# Editing a helical minibinder against a bacterial PRC-barrel protein

An isoleucine set in a loop between a glycine and an aspartate is the most distinctive residue of the site studied here. It belongs to the target, a bacterial PRC-barrel domain-containing protein, which a 76-residue minibinder faced with its second and third helices.

Target sequence: MIASREHNGKSLISIIDGKDLGEIKGLYLDLDMRHVAGVFTGTEGLINRKALAVSRSDVNVMGIDAWLVSGSDVIHPLEEIPESSLFIPVSDLHGREIQTEGGTKLCVVDDVLIDNDGHVLGFALGKVFAQGPLAERKAIARDAITDLGSREKPMTANLSQAESLSIQTI

Starting binder: NAARELMERFQRAEDDEFSPILVEAAQLLEDVRERLRRVGPDSPEARRLREEKYYLSDLFKLIRKRMREAAAAAEQ

Co-folded model of the target and the binder:
């Protein structure tokens, strides 16, 4: 289990020819925030810059030193990747508040916690407004989240689950 | 051991066999790192795991180098 930003800067290595294709500059999640859906690798163009990405389906190994990808031609403009309209950039989640079902502020998302297979385990917290298990762990399990919110709306968590559910560390 | 068996496969491999060997080297390396995180840093097991980690890391780089050389030769 590591925070998604710890992957930033890692090389993307083709398993076909060993070529270094570029580096991870961010991650995309699926719409439910349950899995890594893709990799942001940069932009192209001068004025109307387009995001370049690798689909999760082309990632073979999410390594500590580098990620392995299925070929040398896996980087595409984001709009050319099927299902990319359902991608959520991890950067959209930084600073998103989490509240209880009653609307009480609990904490603020700092990053996403991901296992070695691209499963979202939960969220790393930058600020926690209450004393207790969340303040000690600085993390909240994905399964405690009942509404994902949006850029303009907080996430909602079940308080009992937020305090009691552990984050899997494998 | 799995790392030594993988080196032997690599040494016998043709160019078109490198891809699965590279993937397996990366997977073994991640397994060793995960296991290393779970043991005491001063234990004999940690020492063995660090040695295996270095071996697999060097193997990964060597396989990559051979793949890059093979790709370059095919383009010339």
């Amino acid at each position: 289990m590591i925070a998604s930003r710890e992957h930033n800067g890692k090389s993307l290595i083709s398993i076909i020819d060993g070529k270094d294709l570029g580096e991870i500059k961010g991650l995309y999640l699926d719409l439910d925030m349950r899995h890594v859906a893709g990799v942001f690798t940069g932009t192209e163009g001068l004025i109307n810059r387009k995001a370049l990405a690798v689909s999760r389906s082309d990632v073979n190994v999410m390594g500590i030193d580098a990620w392995l990808v299925s070929g040398s031609d896996v980087i595409h403009p984001l709009e050319e990747i099927p299902e990319s309209s359902l991608f959520i950039p991890v950067s959209d989640l930084h600073g998103r508040e989490i509240q209880t079902e009653g609307g009480t502020k609990l904490c603020v998302v700092d990053d996403v916690l991901i296992d070695n297979d691209g499963h979202v385990l939960g969220f790393a917290l930058g600020k926690v407004f209450a004393q207790g298990p969340l303040a000690e762990r600085k993390a909240i399990a994905r399964d405690a989240i009942t509404d994902l919110g949006s850029r303009e709306k907080p996430m909602t968590a079940n308080l009992s689950q937020a305090e009691s559910l552990s984050i899997q560390t494998i | 051991n799995a790392a030594r068996e993988l080196m032997e496969r690599f040494q016998r491999a043709e160019d078109d066999e490198f891809s699965p060997i590279l993937v397996e080297a990366a997977q073994l390396l991640e397994d060793v790192r995960e296991r290393l995180r779970r043991v005491g840093p001063d234990s004999p097991e940690a020492r063995r795991l660090r040695e295996e980690k270095y071996y697999l890391s060097d193997l990964f780089k060597l396989i990559r180098k051979r793949m890059r050389e093979a790709a370059a030769a095919a383009e010339q």

All structures were computed, and every effect on binding was a judgement drawn from a structure prediction model's assessment of the interface, not a measurement. Each step edited the best design so far, called the reference. Residues belong to the binder unless assigned to the target.

## 1. Leu22Pro/Met67Phe

Leu22Pro/Met67Phe was predicted to be severely damaging and gave no reliable binding pose. Met67, in helix 3, had lain along the target's Ile15–Gly18 loop, while Leu22, in helix 2, only grazed the target. Proline may have distorted the helix, or the rigid ring may have fitted the loop poorly.

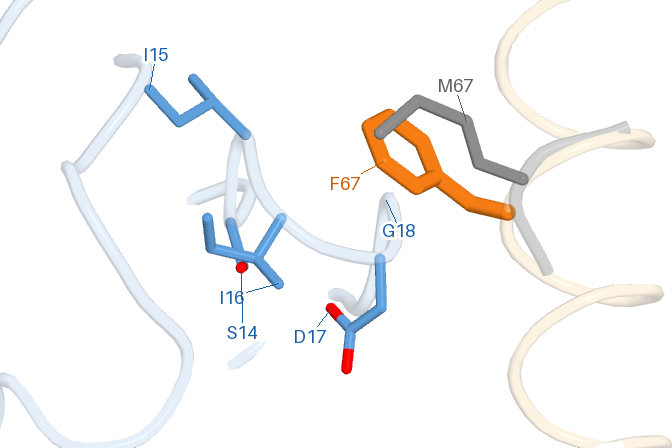
Met67Phe, overlaid on the earlier pose beside target Ser14–Gly18, with the old side chain gray, the new one orange and target residues blue. Only one of the repeated predictions is pictured each time, with dashes for its possible hydrogen bonds; a bond that most other predictions lack is treated as absent in the text.

## 2. Phe60Trp/Arg68Lys

Phe60Trp/Arg68Lys was predicted to be tolerated but was not kept. In helix 3, the larger ring still covered target Leu68. Lys68 lost arginine's contact with target Lys19 but stayed against target Gly18, and its backbone hydrogen-bonded to that of target Asp17.

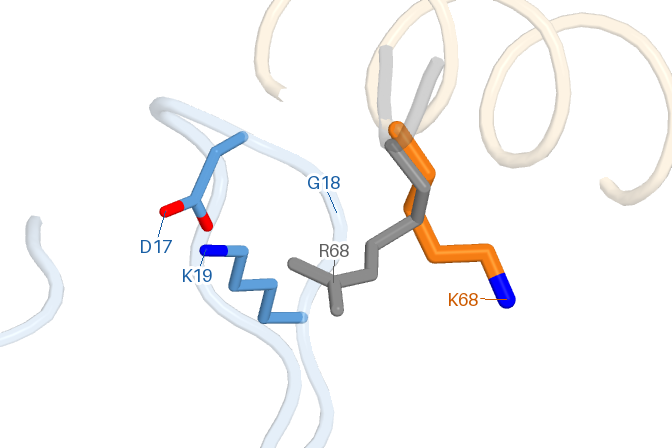
Arg68Lys beside target Asp17, Gly18 and Lys19.

## 3. Arg68His

Arg68His underperformed in silico. Histidine hydrogen-bonded to the backbone of target Gly18 but no longer reached target Lys19. Met67 also left target Ile15, and Arg38 left target Ile170. Since lysine had been tolerated, a long, flexible cation may suit this position better than a short ring.

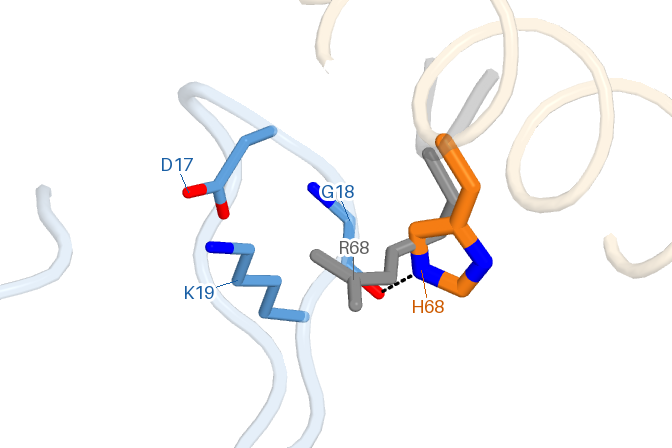
Arg68His beside target Asp17, Gly18 and Lys19.

## 4. Arg33Gln/Met67Arg

With Arg33Gln/Met67Arg, the design was expected to be a far weaker binder, and no dependable pose emerged. Arg33, in helix 2, had rested against target Ile64. Shortening it, or placing a charge near target Ile15 and Ile16, could each have been responsible.

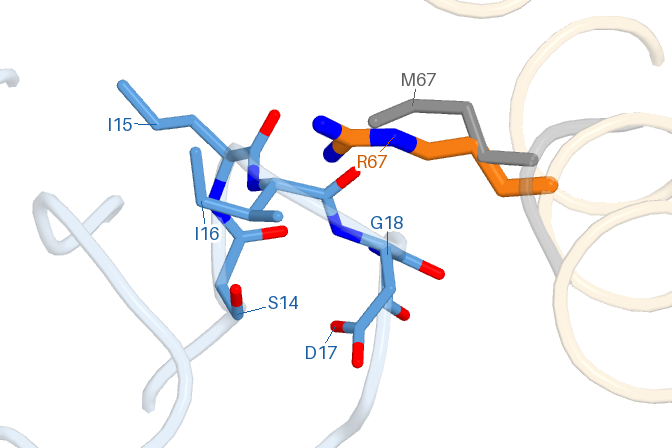
Met67Arg, overlaid on the earlier pose beside target Ser14–Gly18.

## 5. Val23Ile/Glu30Asp

Val23Ile/Glu30Asp was predicted to be advantageous and became the reference. Both helix 2 residues kept their partners: Ile23 met target Ile15, while Asp30 lay against target Gly63 and Ile64, hydrogen-bonding to the latter's backbone. Ser19 settled against target Ile15, although Ala26 lost target Val61 and Arg38 lost target Ile170. A snugger fit around that Ile15 was plausible, but neither edit could be credited alone.

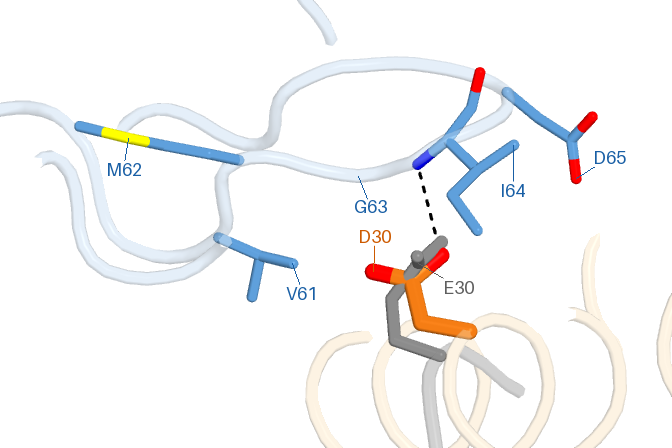
Glu30Asp beside target Val61–Asp65.

## 6. Phe60Asn/Glu75Phe

The Phe60Asn/Glu75Phe variant was predicted to bind far more weakly. Asn60 gave up the contact with target Leu68, and Phe75, near the end of helix 3, found no lasting partner where glutamate had brushed target Lys19. Despite new contacts elsewhere, Arg33 lost a salt bridge to target Asp65 and Arg64 its hydrogen bond to target Gly18. A polar amide may have been unwelcome beside the leucine, although its effect was not isolated.

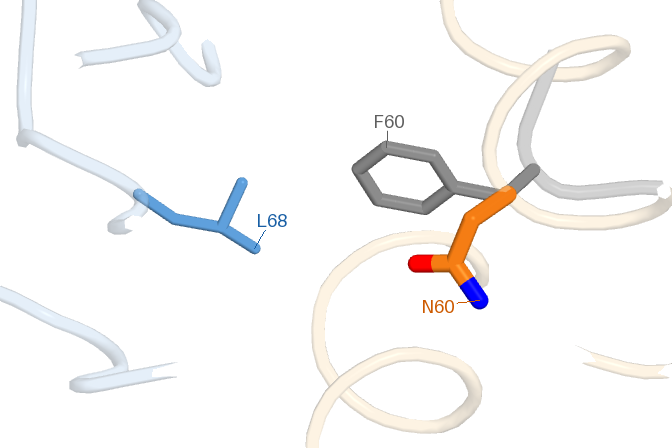
Phe60Asn beside target Leu68.

## 7. Ser19Gly/Glu75Trp

Ser19Gly/Glu75Trp left predicted binding essentially unchanged and was set aside. Glycine removed a helix 2 hydrogen bond to the backbone of target Ile15, and Trp75 made no persistent contact. Ile23 gained target Asn60 and Val61, perhaps in compensation.

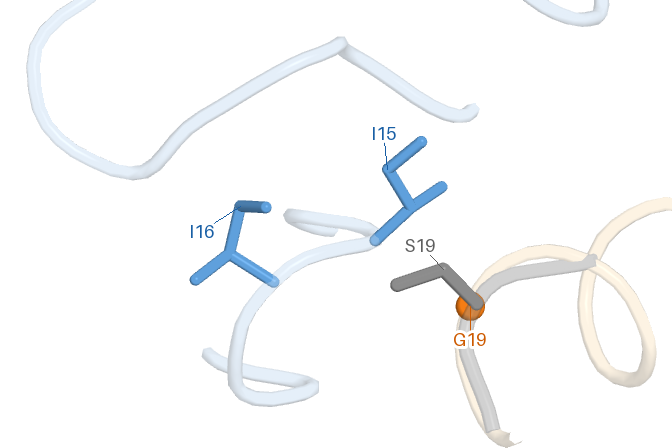
Ser19Gly beside target Ile15 and Ile16.

## 8. Asp30Asn

Asp30Asn outperformed the reference in silico and replaced it. Aspartate had hydrogen-bonded to the backbone of target Ile64; asparagine bonded to the backbones of both target Met62 and Ile64 and touched target Asn116. An amide can donate as well as accept hydrogen bonds, which probably suited this stretch of main chain. Ala26 and Gln27 also closed on target Val61, and Leu29 on target Ile64, while Arg33 lost its salt bridge.

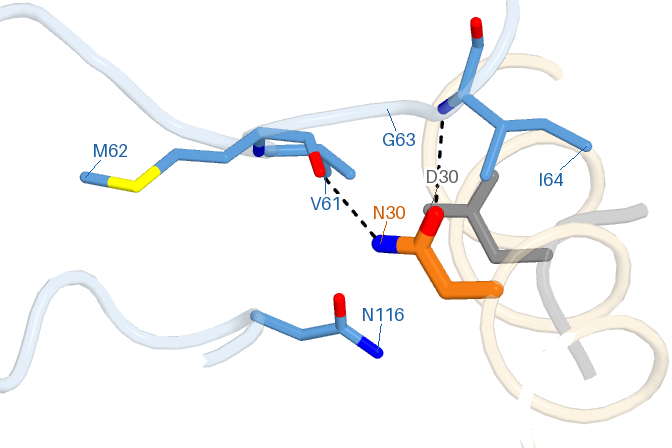
Asp30Asn beside target Val61–Ile64 and Asn116.

## 9. Glu34Ala/Ser57His

Glu34Ala/Ser57His was predicted to be neutral, so the reference stood. Alanine removed a hydrogen bond from helix 2 to target Asn116, while His57, in helix 3, preserved serine's bond to target Asp65 and also leaned against it. The Glu34 bond therefore appeared dispensable, unless histidine offset its loss.

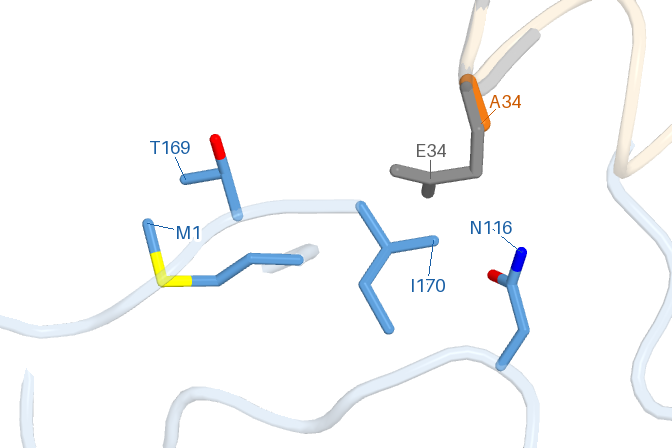
Glu34Ala beside target Met1, Asn116, Thr169 and Ile170.

## 10. Arg37Leu

Arg37Leu performed much like the reference in silico and was not adopted. This helix 2 arginine had touched target Met1 and hydrogen-bonded to its backbone, whereas leucine met target Ile170. A nonpolar contact with one end of the target chain apparently replaced a polar one with the other.

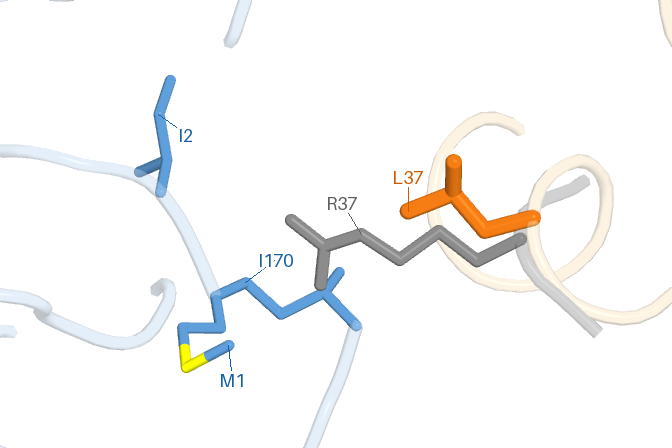
Arg37Leu beside target Met1, Ile2 and Ile170.

## 11. Ser19Val/Arg37Asn

A weaker binder was expected from Ser19Val/Arg37Asn. Valine still touched target Ile15 but could not hydrogen-bond through its side chain, and Asn37 scarcely reached target Met1. Both lost bonds had been dispensable in earlier steps, so the cause may have been their joint loss or the modest helix propensity of the replacements.

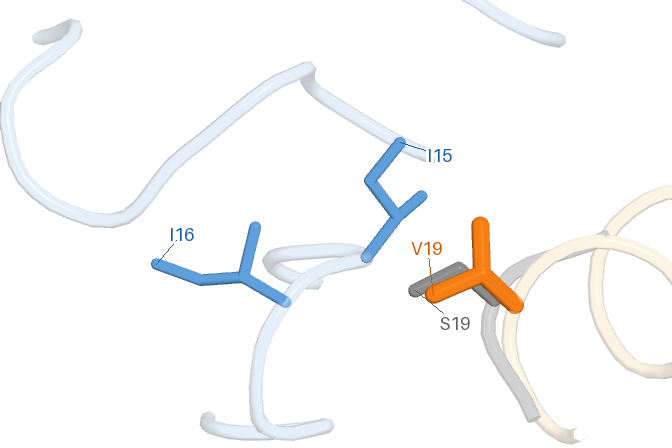
Ser19Val beside target Ile15 and Ile16.

## 12. Leu22Thr/Glu34Ala

Leu22Thr/Glu34Ala was predicted to be damaging. Leu22 had by now settled against target Leu68, and threonine kept that contact, while Ala34 again lost the bond to target Asn116. Because Glu34Ala had been tolerated in step 9, suspicion fell on threonine, which is smaller, more polar and less suited to a helix than leucine.

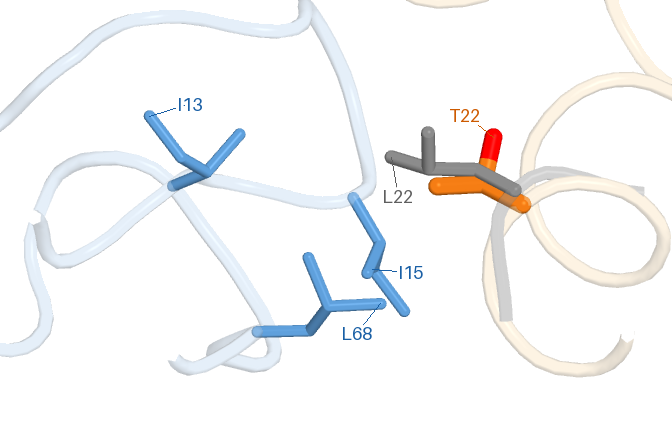
Leu22Thr beside target Ile13, Ile15 and Leu68.

## 13. Ser57Arg/Met67Ile

Ser57Arg/Met67Ile was predicted to bind more tightly and was carried forward as the reference. Arg57 turned the hydrogen bond with target Asp65 into a salt bridge. Ile67 kept target Asp17 but relinquished target Ile15 and Gly18, while Ile23 gained target Asn60 and Val61. Charge pairing was an attractive explanation, though the two edits were not tested separately.

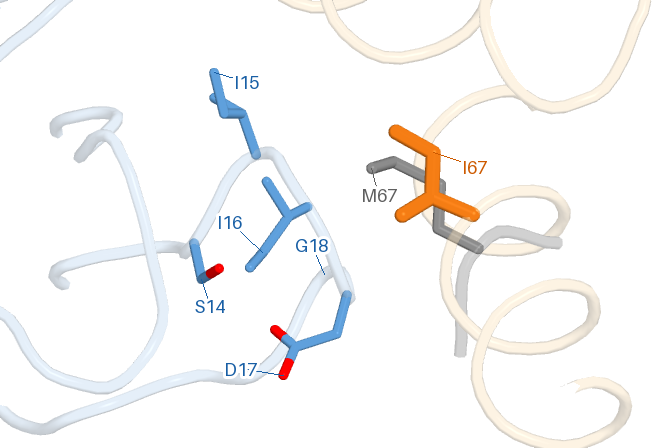
Met67Ile beside target Ser14–Gly18.

## 14. Phe60Ala/Arg68Lys

No appreciable change was predicted for Phe60Ala/Arg68Lys, and it was not retained. Ala60 lost contact with target Leu68, Lys68 stayed against target Gly18, and Arg57 and Arg64 drew closer to target Asp65 and Gly18, respectively. The aromatic ring thus seemed unnecessary here, suggesting that its removal alone did not explain step 6.

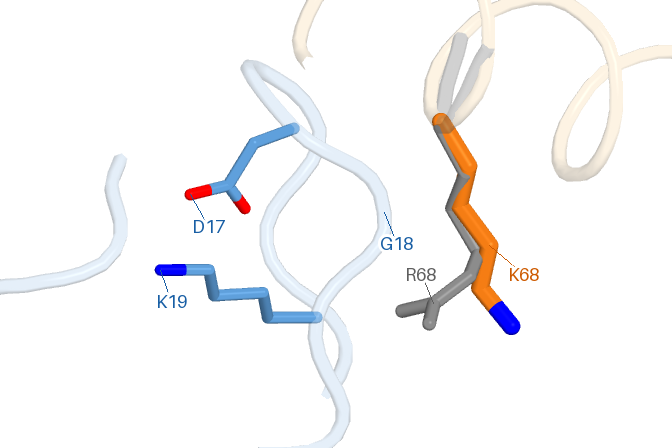
Arg68Lys beside target Asp17, Gly18 and Lys19.

## 15. Leu22Ile/Arg37Lys

Leu22Ile/Arg37Lys underperformed drastically in silico, leaving no trustworthy pose. Leu22 had contacted target Leu68, and Arg37 the backbone of target Met1. Position 37 had already accepted leucine, so isoleucine's branching next to the helix backbone was the likelier, though unproven, cause.

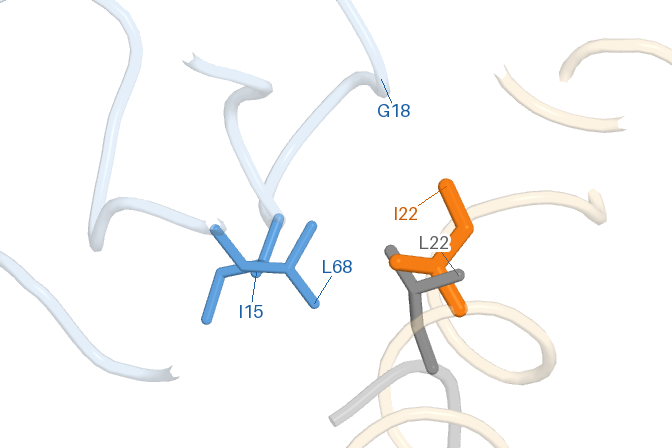
Leu22Ile beside target Ile15, Gly18 and Leu68.

## 16. Glu34Arg/Arg38Val

Glu34Arg/Arg38Val was predicted to be tolerated, without displacing the reference. Glutamate's hydrogen bonds to target Met1 and Asn116 disappeared, and both new helix 2 side chains rested on target Ile170, which Arg38 had only skimmed. This edge of the interface seemed indifferent even to charge reversal.

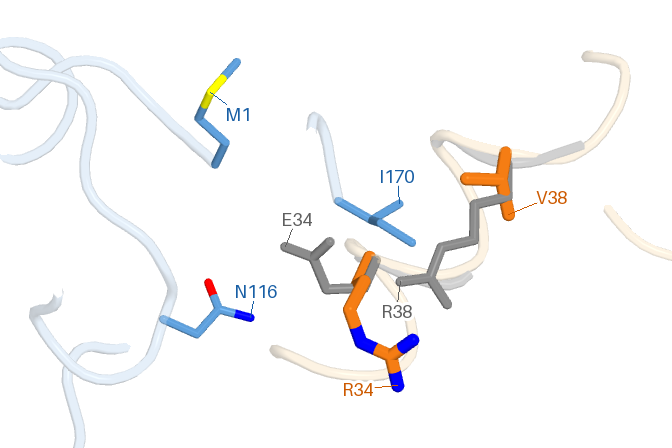
Glu34Arg/Arg38Val beside target Met1, Asn116 and Ile170.

## 17. Leu22Val/Arg57Val

Leu22Val/Arg57Val was expected to be a much weaker binder. The contact with target Leu68 and the salt bridge to target Asp65 both vanished, the pose shifted, and Asn30 parted from target Asn116. Both valines were probably too short to reach the former partners, and their effects could not be separated.

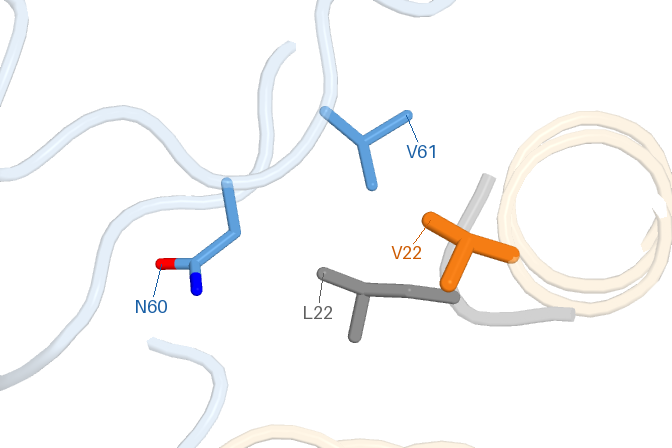
Leu22Val beside target Asn60 and Val61, with the earlier binder overlaid on the new pose.

## 18. Glu34Asn/Arg64His

Glu34Asn/Arg64His matched the reference in silico and was not kept. Asn34 only grazed target Met1 and Asn116. In helix 3, His64 preserved arginine's contact with target Ile13 and its hydrogen bond to the backbone of target Gly18, suggesting that these mattered more than a full positive charge.

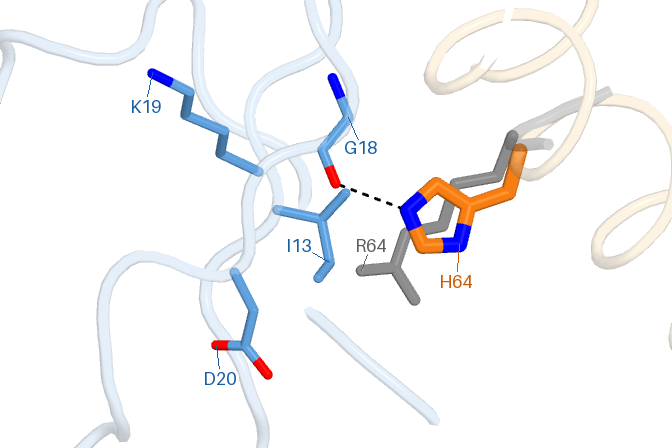
Arg64His beside target Ile13, Gly18, Lys19 and Asp20.

## The final design and what the target favors

The best design came from step 13 and carried Val23Ile/Glu30Asn/Ser57Arg/Met67Ile. Its interface was modelled with confidence, and it was predicted to bind far more tightly than the starting binder.

Final binder: NAARELMERFQRAEDDEFSPILIEAAQLLNDVRERLRRVGPDSPEARRLREEKYYLRDLFKLIRKRIREAAAAAEQ

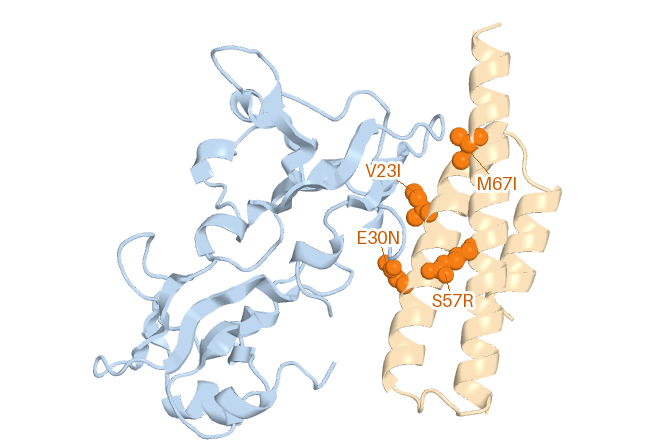
The final complex, with the target pale blue, the binder pale orange and side chains that differ from the start shown as orange spheres.

The predictions favored a largely nonpolar helix 2 face, with Leu22, Ile23, Ala26 and Leu29 covering the target's Ile15, Val61, Ile64 and Leu68. Beside it, they favored a neutral amide at position 30 for the backbone of target Met62 and Ile64, the only gain traced to a single edit. In helix 3, they favored arginine at 57 opposite target Asp65, together with isoleucine at 67. Along the target's Gly18 loop, arginine or histidine served at 64, and arginine or lysine at 68.

Positions 34, 37 and 38 accepted varied chemistry, and position 60 accepted tryptophan or alanine. The predictions argued against histidine at 68 and against replacing Leu22, since proline, threonine, isoleucine and valine there all accompanied losses, although always alongside a second edit. With the same caveat, they disfavored phenylalanine or arginine at 67, asparagine at 60 and valine at 19 or 57.